The target is a PD-(D/E)XK nuclease superfamily protein from Streptococcus sobrinus; the sequence shown may be one domain of it.
Target: MIKRRGFDVYRDDKFVGKIVPHTRFYDWLKENNLENTNAKQWDPDECFINYENKTVYIIEKKWQQTSGSVDEKLFGFGNKRRLYQRILDSVEDPFSVQFVFVGNDFFKQKSYRNYFEMLRGDGVKIMIDEYDMVYFGLY
Starting binder: GNYLKSPEDEEEIDEVFAYIEDAFESPKIRRMSLYVLFSLLSFLDSASSLSLEDKIEMAREVKEVLEKYKDAKPSVVYEKVDEIFEKYREKARQ

Computed backbone of the complex, before any changes:
């Protein structure tokens, strides 16, 4: 049974991880003696940090209604993942970074298929119309 | 940002979160419940200019969407919840 206490997430009364709201990711870095070494402070839409598998999940979400549009932000997700990972790599045995794009079913269109295949090759997880709780290590 | 002022205020909002957490026990609903959990926490954390009463009302509206649309596909729930957030974001700018 998944339960929340504040920003902490538990499964069967055992601590699993932390939900990190928008703009609080850099507070978490500071609490863990990590410094932002990037030129900008990129705030993720959401972040979940799983302490069981030592993974930081950076989540960007997009609900689109217009056909054929490509958001330029998608082009940078692979590089953002690498830059987040470099922040974490400054310590011994660092957390790994997984970058997650969550879109609505607009993104099932054929025009996104090759692009998402390339993003997956860059280490970006694509989720359509749902959050995959198994991927986040919650089940 | 701590947007809660008292244990009673926390209790009213915590009841909404308890409903969301109970929804994780349903395989059909759990897919959308994680989005709602993350998004509601994020919104409440960032909505420092909303009154406590507005935060409580907003959280109750989110719960009502989960209850009413529990059999709909997740994107319907996501869209309805985002509409609620935008309504209260507009109110916060006033």
């Amino acid at each position: 049974m998944i339960k929340r206490r504040g920003f902490d997430v538990y499964r069967d009364d055992k601590f699993v991880g932390k939900i990190v709201p928008h703009t609080r990711f850099y507070d978490w870095l500071k609490e863990n003696n990590l410094e932002n070494t990037n030129a900008k402070q990129w705030d993720p839409d959401e972040c979940f940090i799983n302490y069981e598998n030592k993974t930081v999940y950076i989540i960007e979400k997009k609900w689109q209604q217009t056909s054929g549009s490509v958001d330029e932000k998608l082009f940078g997700f692979g590089n953002k993942r690498r830059l987040y990972q470099r922040i974490l790599d400054s310590v011994e045995d660092p957390f790994s970074v997984q970058f997650v794009f969550v879109g609505n079913d607009f993104f099932k269109q054929k025009s996104y298929r090759n692009y998402f295949e390339m993003l997956r090759g860059d280490g970006v997880k694509i989720m359509i119309d749902e959050y995959d709780m198994v991927y986040f290590g919650l089940y | 940002g701590n947007y809660l002022k008292s244990p009673e205020d926390e209790e009213e909002i915590d009841e909404v979160f308890a409903y969301i957490e109970d929804a994780f026990e349903s395989p059909k609903i759990r897919r959308m419940s994680l989005y709602v959990l993350f998004s509601l926490l994020s919104f409440l954390d960032s909505a420092s200019s909303l009154s406590l009463e507005d935060k409580i009302e907003m959280a109750r509206e989110v719960k009502e969407v989960l209850e009413k649309y529990k059999d709909a596909k997740p994107s319907v729930v996501y869209e309805k919840v985002d509409e609620i957030f935008e309504k209260y974001r507009e109110k916060a700018r006033q």
Everything below, structures and outcomes alike, was computed by a model judging its own predicted interface, and nothing was measured.

The first candidate carried two replacements, F24Y and Y35R, and its binding was predicted to be weakened relative to the current lead, which at this point was the starting design. F24, in the binder's first helix, had rested against the target's I2 and M133, with its backbone hydrogen-bonded to Y139; Y24 held none of this reliably. Y35, in the second helix, had lain against target K61, W63 and Y131. R35 kept Y131 and bonded to the backbone of D129, but lost the other two. A likely reason is that a charged, flexible arginine poorly replaces an aromatic ring beside W63, though the two replacements were not separated.

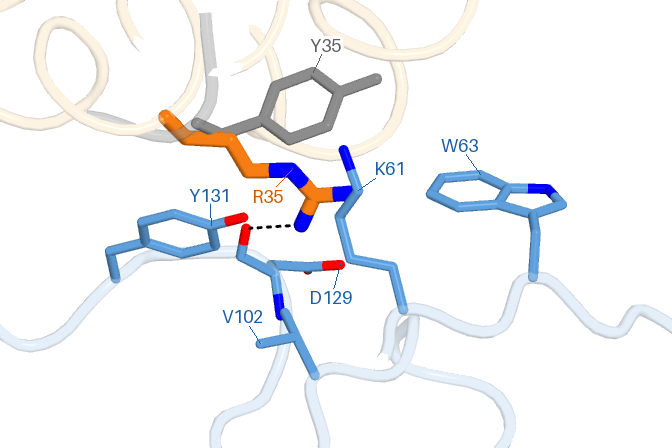
Close-up of Y35R, with the old side chain in gray, the new one in orange, and target residues K61, W63, V102, D129 and Y131 in blue. The close-ups each come from a single predicted structure, whose polar contacts are dashed; the description keeps to bonds found in a majority of the models.

The next candidate combined G1K, F17L, R31Y and E79L, and the model expected it to bind the target less tightly than the current lead. In the second helix, R31 had formed a salt bridge with the target's E130; Y31 made only light contact with Y131 and M133. In the fourth helix, E79 gave up a hydrogen bond to Q65, and L79 found nothing in exchange. L17 still lay against R4, while K1, at the start of the chain, came loosely near D8 and K18. The lost charge pairing at E130 may have contributed, since tyrosine is neutral, but four changes came together.

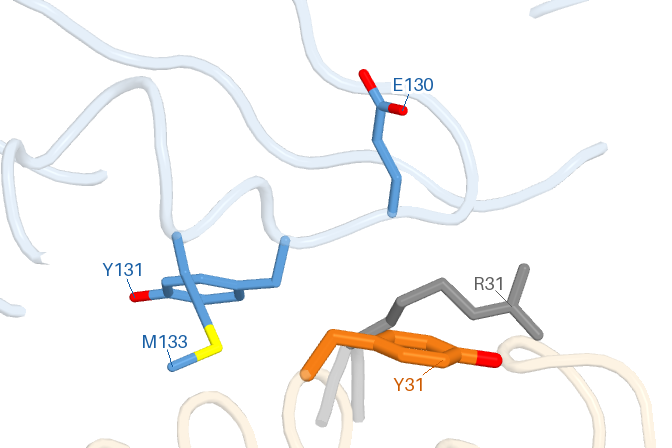
Close-up of R31Y, with target residues E130, Y131 and M133.

Next came L37M with D82H. Following these replacements, the binder was predicted to bind the target more strongly, so both were carried forward into a new lead. M37, in the second helix, covered the same target residues as L37 had, R4 and I19. In the fourth helix, H82 lay against W63, where D82 had made a hydrogen bond. Elsewhere, E21 and D22 lost salt bridges to R4 and K3, which would not suggest a gain. Methionine is about as greasy as leucine, so its fit beside I19 is unsurprising, but the contacts do not explain the improvement or divide it between the two.

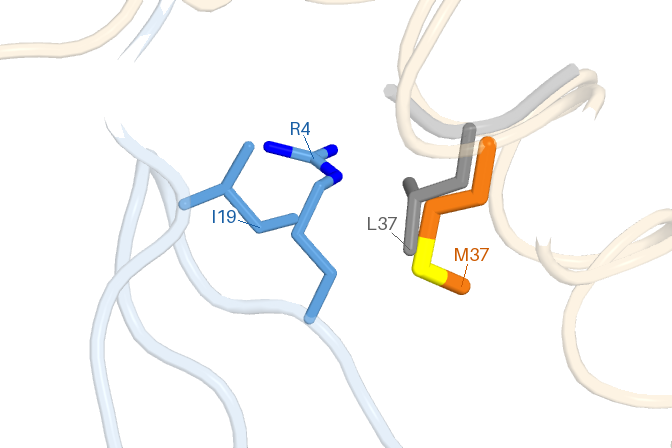
Close-up of L37M, with target residues R4 and I19.

L4Y and E21M were then tried on that lead. This candidate probably binds far less strongly, by the model's estimate, and the lead stayed as it was. E21, in the first helix, had lain against the target's K3 and hydrogen-bonded to the backbone of R4. M21 touched I2, K3 and R4 but could not keep the hydrogen bond. Y4, in the leading loop, met F7 only lightly, as L4 had. One plausible reason is that methionine removed a negative charge from a spot beside two positive target residues, although L4Y may share the blame.

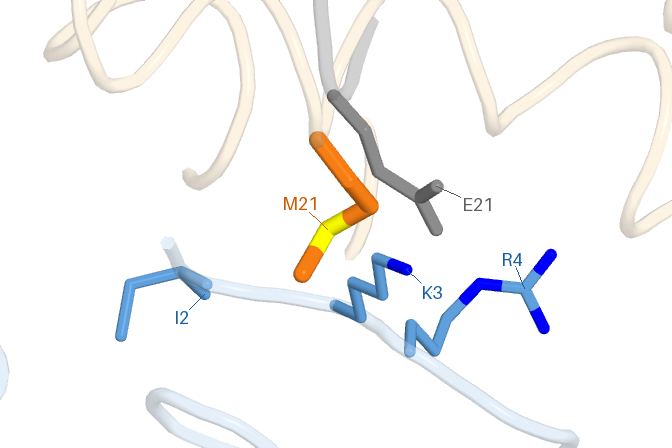
Close-up of E21M, with target residues I2, K3 and R4.

The following candidate tested E21D alone. In comparison to the current lead, it showed a predicted loss of affinity for the target. D21 formed a salt bridge with R4, but the contact with K3 and the hydrogen bond to R4's backbone were gone. The whole binder also shifted: F24 left I2 and M133, and R30 left M133, while D14 gained a hydrogen bond to the backbone of G6. Aspartate keeps the charge but is shorter than glutamate, so reduced reach is a reasonable guess, clouded by the shift.

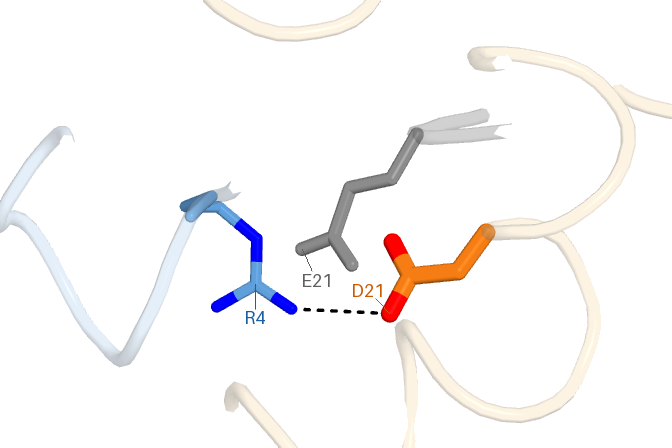
Close-up of E21D, with the old binder laid onto the new pose and target residue R4 shown.

F17I, E21D, Y35H and S46E were then combined, and binding was predicted to be greatly weakened relative to the current lead. I17 still touched R4 and H35 still touched Y131, but D21 had only a loose contact with R4. E46, near the end of the second helix, lightly met H22, where S46 had done little. The binder shifted again, and L34 lost its contacts with Y131 and F136. That loss of greasy contact may be part of the reason; the four replacements cannot be told apart here.

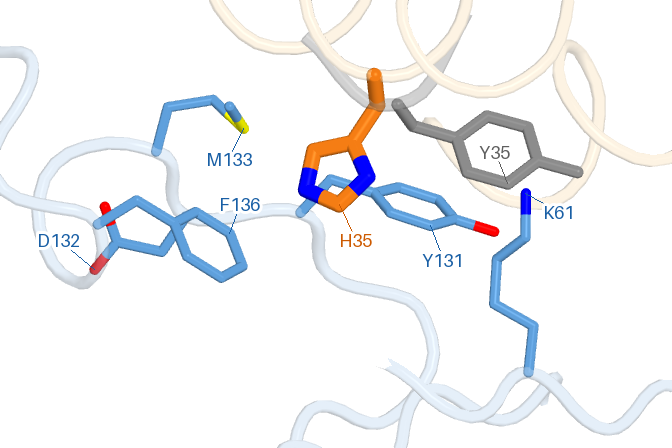
Close-up of Y35H, with target residues K61, Y131, D132, M133 and F136.

The next candidate joined E21D, S26N, M58L and H82D, the last restoring the starting residue at that position. It should bind the target more tightly than the current lead, according to the model, and all four replacements were carried forward. D82 regained its hydrogen bond to W63, and Y35 again lay against W63. D21 sat only loosely by R4, and F24 lost I2 and M133 as the binder shifted. N26, in a loop, and L58, in the third helix, had no lasting target contact, nor had the residues they replaced. Since E21D alone had been predicted to weaken binding, its partners probably mattered, but the contacts do not show which.

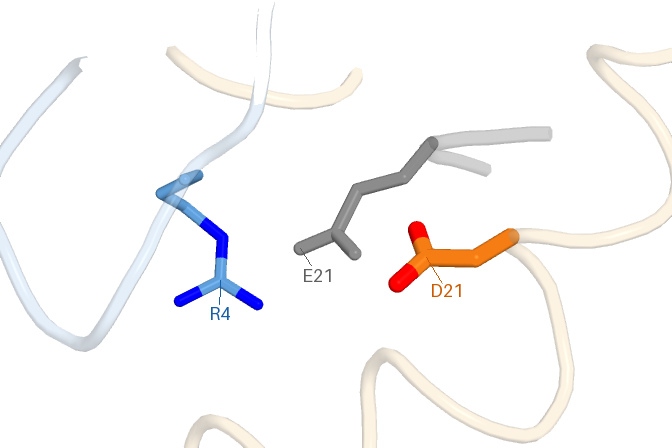
Close-up of E21D, with the old binder laid onto the new pose and target residue R4 shown.

Y35H was now tried by itself. Following this replacement, the binder was predicted to bind the target more weakly, and Y35 stayed. H35 kept its contact with Y131 but lost W63. Nearby, S39 also lost its hydrogen bonds to E46 and K61. Histidine's ring is smaller and more polar than tyrosine's, which may leave W63 poorly covered. With no other change present, this result points to position 35 itself.

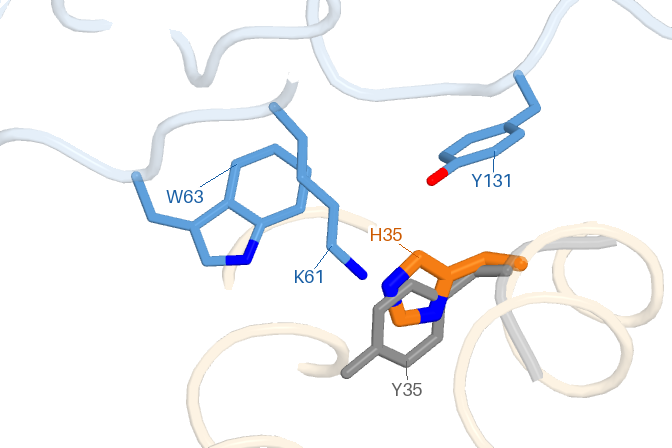
Close-up of Y35H, with target residues K61, W63 and Y131.

I13P and K73R came next, and this candidate probably binds about as strongly as the current lead, by prediction, so neither was adopted. P13, in the first helix, lost the contact I13 had made with F7 and met R4 only lightly. In the loop before the fourth helix, K73 had paired with D105; R73 paired with both D105 and D129. Arginine keeps the positive charge that suits these acidic residues. Whether its extra contact offset a cost from proline cannot be told.

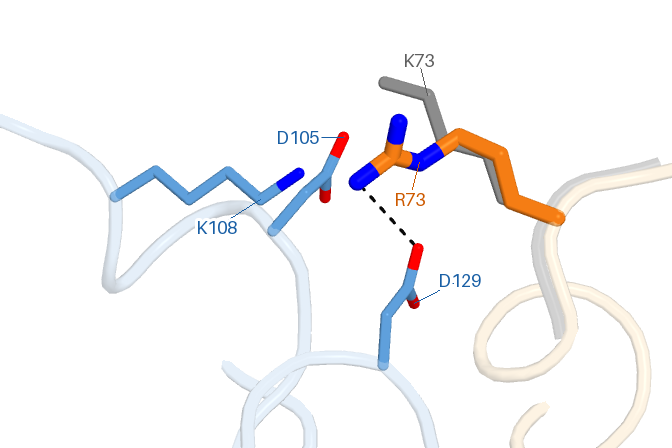
Close-up of K73R, with target residues D105, K108 and D129.

F38K was then paired with E79Y. In comparison to the current lead, this candidate showed a predicted loss of affinity for the target. F38, in the middle of the second helix, had covered I19, E46, F48, I59 and Y131. K38 formed a salt bridge with E46 and a hydrogen bond to Y131, but no longer touched F48 or I59. Y79 lay against W63 and Q65 without E79's hydrogen bonds to Q65 and N104. A charged lysine is probably a poor match for the greasy F48 and I59, even with E46 close by.

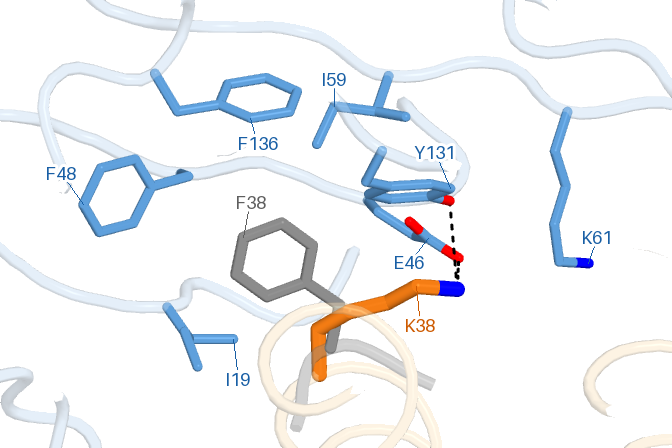
Close-up of F38K, with target residues I19, E46, F48, I59, K61, Y131 and F136.

S39R was tested alone, and its binding was predicted to be improved relative to the current lead, so it was carried forward. S39, in the second helix, had hydrogen-bonded to E46 and K61. R39 lost both and sat near K61, a residue of like charge, which would normally be unfavorable. Y35 gained a hydrogen bond to K61, and L41 a contact with R4. These changes do not clearly explain the gain, though it can be assigned to this one replacement.

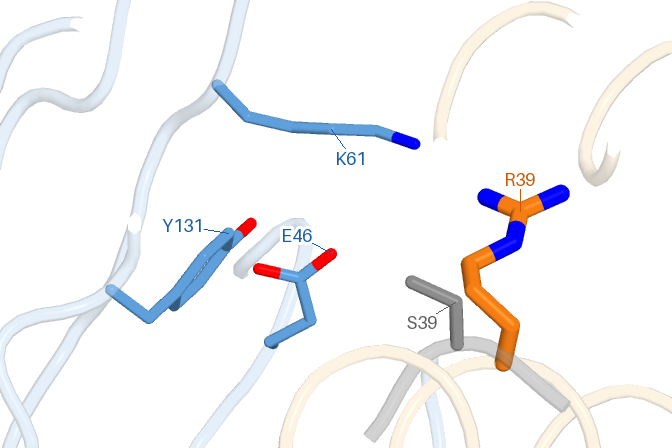
Close-up of S39R, with target residues E46, K61 and Y131.

Y3F, in the leading loop, was also tested alone. The model expected it to bind the target about as well as the current lead, and Y3 was kept. F3 covered the same target residues as Y3, namely F7, V20, P21 and W28, and added R24. The two side chains differ only by a hydroxyl group, so the aromatic ring probably does most of the work here.

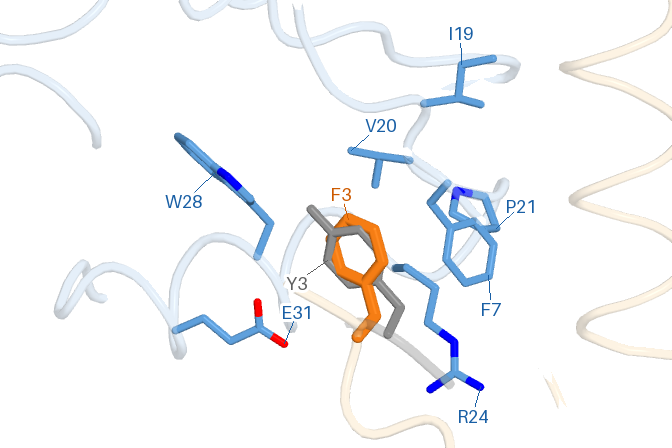
Close-up of Y3F, with target residues F7, I19, V20, P21, R24, W28 and E31.

The next candidate carried E10Y, F17Y, F38Y and E79R. Following these replacements, the binder was predicted to bind the target far more weakly, and none was adopted. Y38 kept I19 and E46 and bonded to the backbones of H22 and D45, but lost F48, I59 and Y131. R79 lost E79's contact with W63 and its hydrogen bond to Q65. Y10 gained F7, and Y17 stayed against R4. Tyrosine's added hydroxyl may suit the greasy surface under position 38 poorly, but four changes share this result.

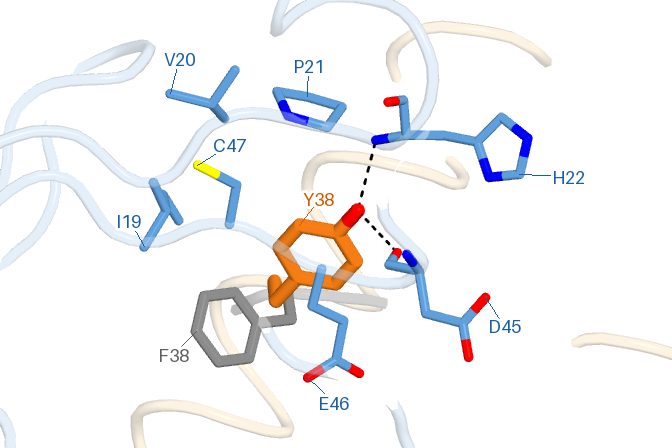
Close-up of F38Y, with target residues I19, V20, P21, H22, D45, E46 and C47.

N2S and F17I followed. The candidate probably binds less strongly than the current lead, by prediction, and was set aside. S2, in the leading loop, lost the light contacts N2 had made with F7 and E31. I17 still lay against R4, and the neighboring Y3 lost P21. Isoleucine is smaller than phenylalanine and has no aromatic ring, which may weaken its hold on R4, but this pair alone cannot show which change mattered.

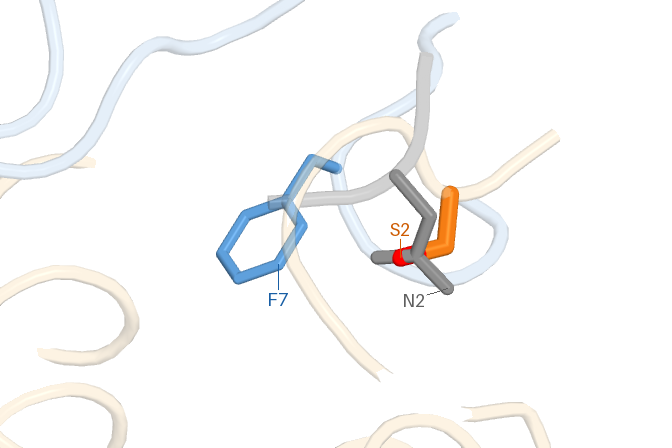
Close-up of N2S, with target residue F7.

D21Q and D82E were then combined. In comparison to the current lead, this candidate showed a large predicted loss of affinity for the target. D82 had formed a salt bridge with K61 and a hydrogen bond to W63; E82 only grazed K61. Y35 also lost its hydrogen bond to K61 and its contact with W63. Q21 moved from a light contact with R4 to one with I2. Glutamate carries the same charge as aspartate, so its extra length may be what fits badly at position 82, though D21Q could also contribute.

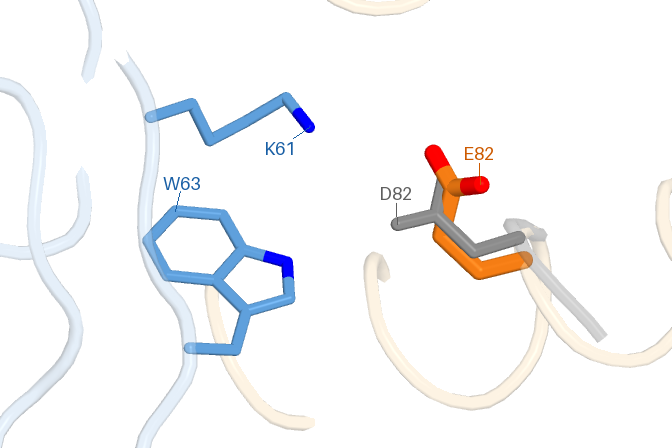
Close-up of D82E, with target residues K61 and W63.

D14Y and D45E were tried together, and binding was predicted to be greatly weakened relative to the current lead. D14, in the first helix, had formed a salt bridge with R4 and a hydrogen bond to the backbone of G6; Y14 made no lasting contact. In the second helix, E45 kept the salt bridge with R24 but lost P21. The loss of negative charge beside R4 is a likely contributor, although the two were not tested apart.

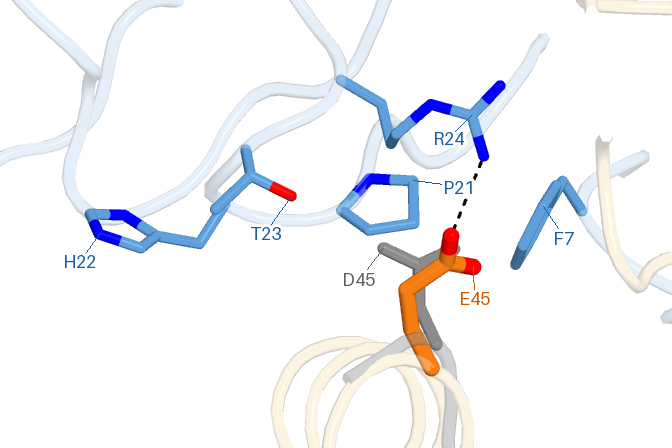
Close-up of D45E, with target residues F7, P21, H22, T23 and R24.

The next candidate combined L4K with P74I, and the model expected it to bind the target far less tightly than the current lead. K4 lost L4's contact with F7 and only brushed R24 and E31. I74, at the start of the fourth helix, kept E130 and gained D129, including a hydrogen bond from its own backbone. Those gains do not fit the outcome; exchanging greasy leucine for charged lysine beside F7 may have hurt, but the pair leaves this open.

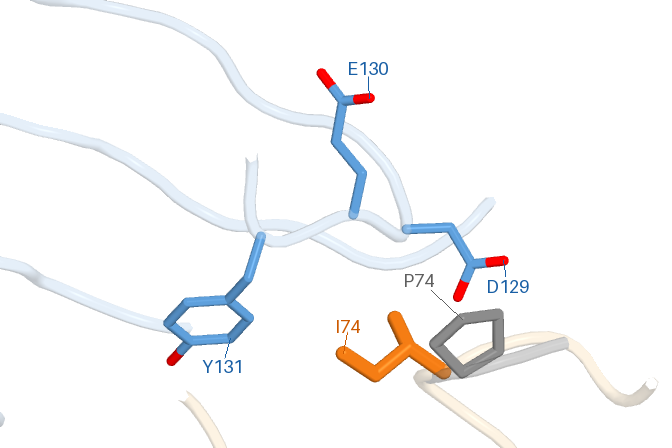
Close-up of P74I, with target residues D129, E130 and Y131.

N2S was tested on its own. Following this replacement, the binder was predicted to bind the target about as strongly as before, and N2 was kept. S2 formed a hydrogen bond to E31, while E10 lost its contact with G6. Both asparagine and serine are small and polar, so the swap is a mild one. It also suggests that the earlier loss with F17I came from position 17 or from the pairing, rather than from N2S by itself.

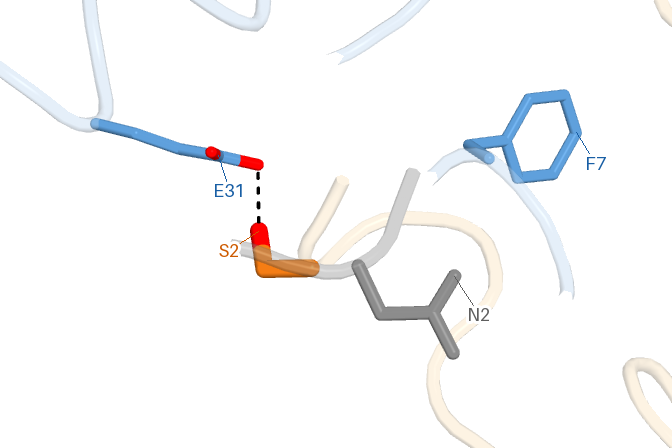
Close-up of N2S, with target residues F7 and E31.

The best design overall was therefore the lead that S39R had produced. It differs from the starting binder by E21D, S26N, L37M, S39R and M58L, with D82 back to its original identity. Its interface was predicted with confidence, and it is expected to bind far more strongly than the start.
Final binder: GNYLKSPEDEEEIDEVFAYIDDAFENPKIRRMSLYVMFRLLSFLDSASSLSLEDKIELAREVKEVLEKYKDAKPSVVYEKVDEIFEKYREKARQ

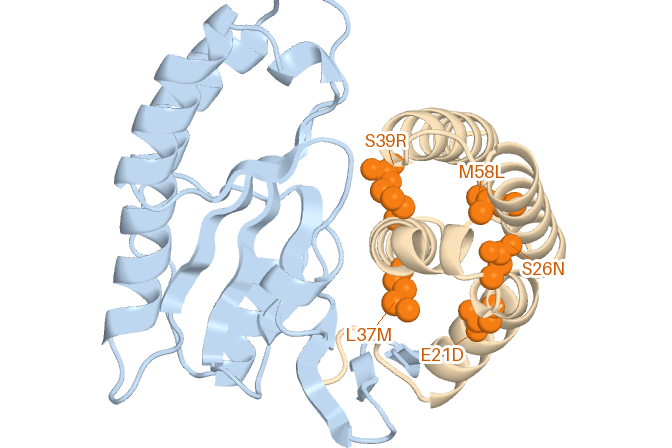
The whole final complex, with the target in pale blue, the binder in pale orange, and the side chains that differ from the start as orange spheres.

For this target, the predictions favor a binder whose second helix carries a greasy, partly aromatic core. Position 35 wants tyrosine, set against K61, W63 and Y131: histidine alone was predicted to be worse, and arginine came with a loss. Position 38 seems to want phenylalanine over I19, F48, I59 and Y131, since lysine and tyrosine both appeared in weaker candidates, though never alone. Methionine at 37 is acceptable beside R4 and I19. Arginine at 39 was favored on its own, for reasons the contacts leave unclear.

Around that core, charge should oppose charge. The final model pairs D14 with R4, D45 with R24, D82 with K61, R31 with E130 and K73 with D105. Replacing D14, D45, D82 with glutamate, or R31 came with predicted losses, always alongside other changes, so these are cautions rather than proofs. Position 21 depends on its surroundings: aspartate looked worse alone but was part of a better combination. In the leading loop, an aromatic residue at 3 and a greasy one at 4 suit the surface around F7, while position 2 tolerates a small polar swap. Phenylalanine at 17 and glutamate at 79 are also best kept, as every candidate that changed either was predicted to be weaker. Above all, avoid placing charge or extra polarity over the greasy patch beneath position 38, or shrinking the ring beside W63.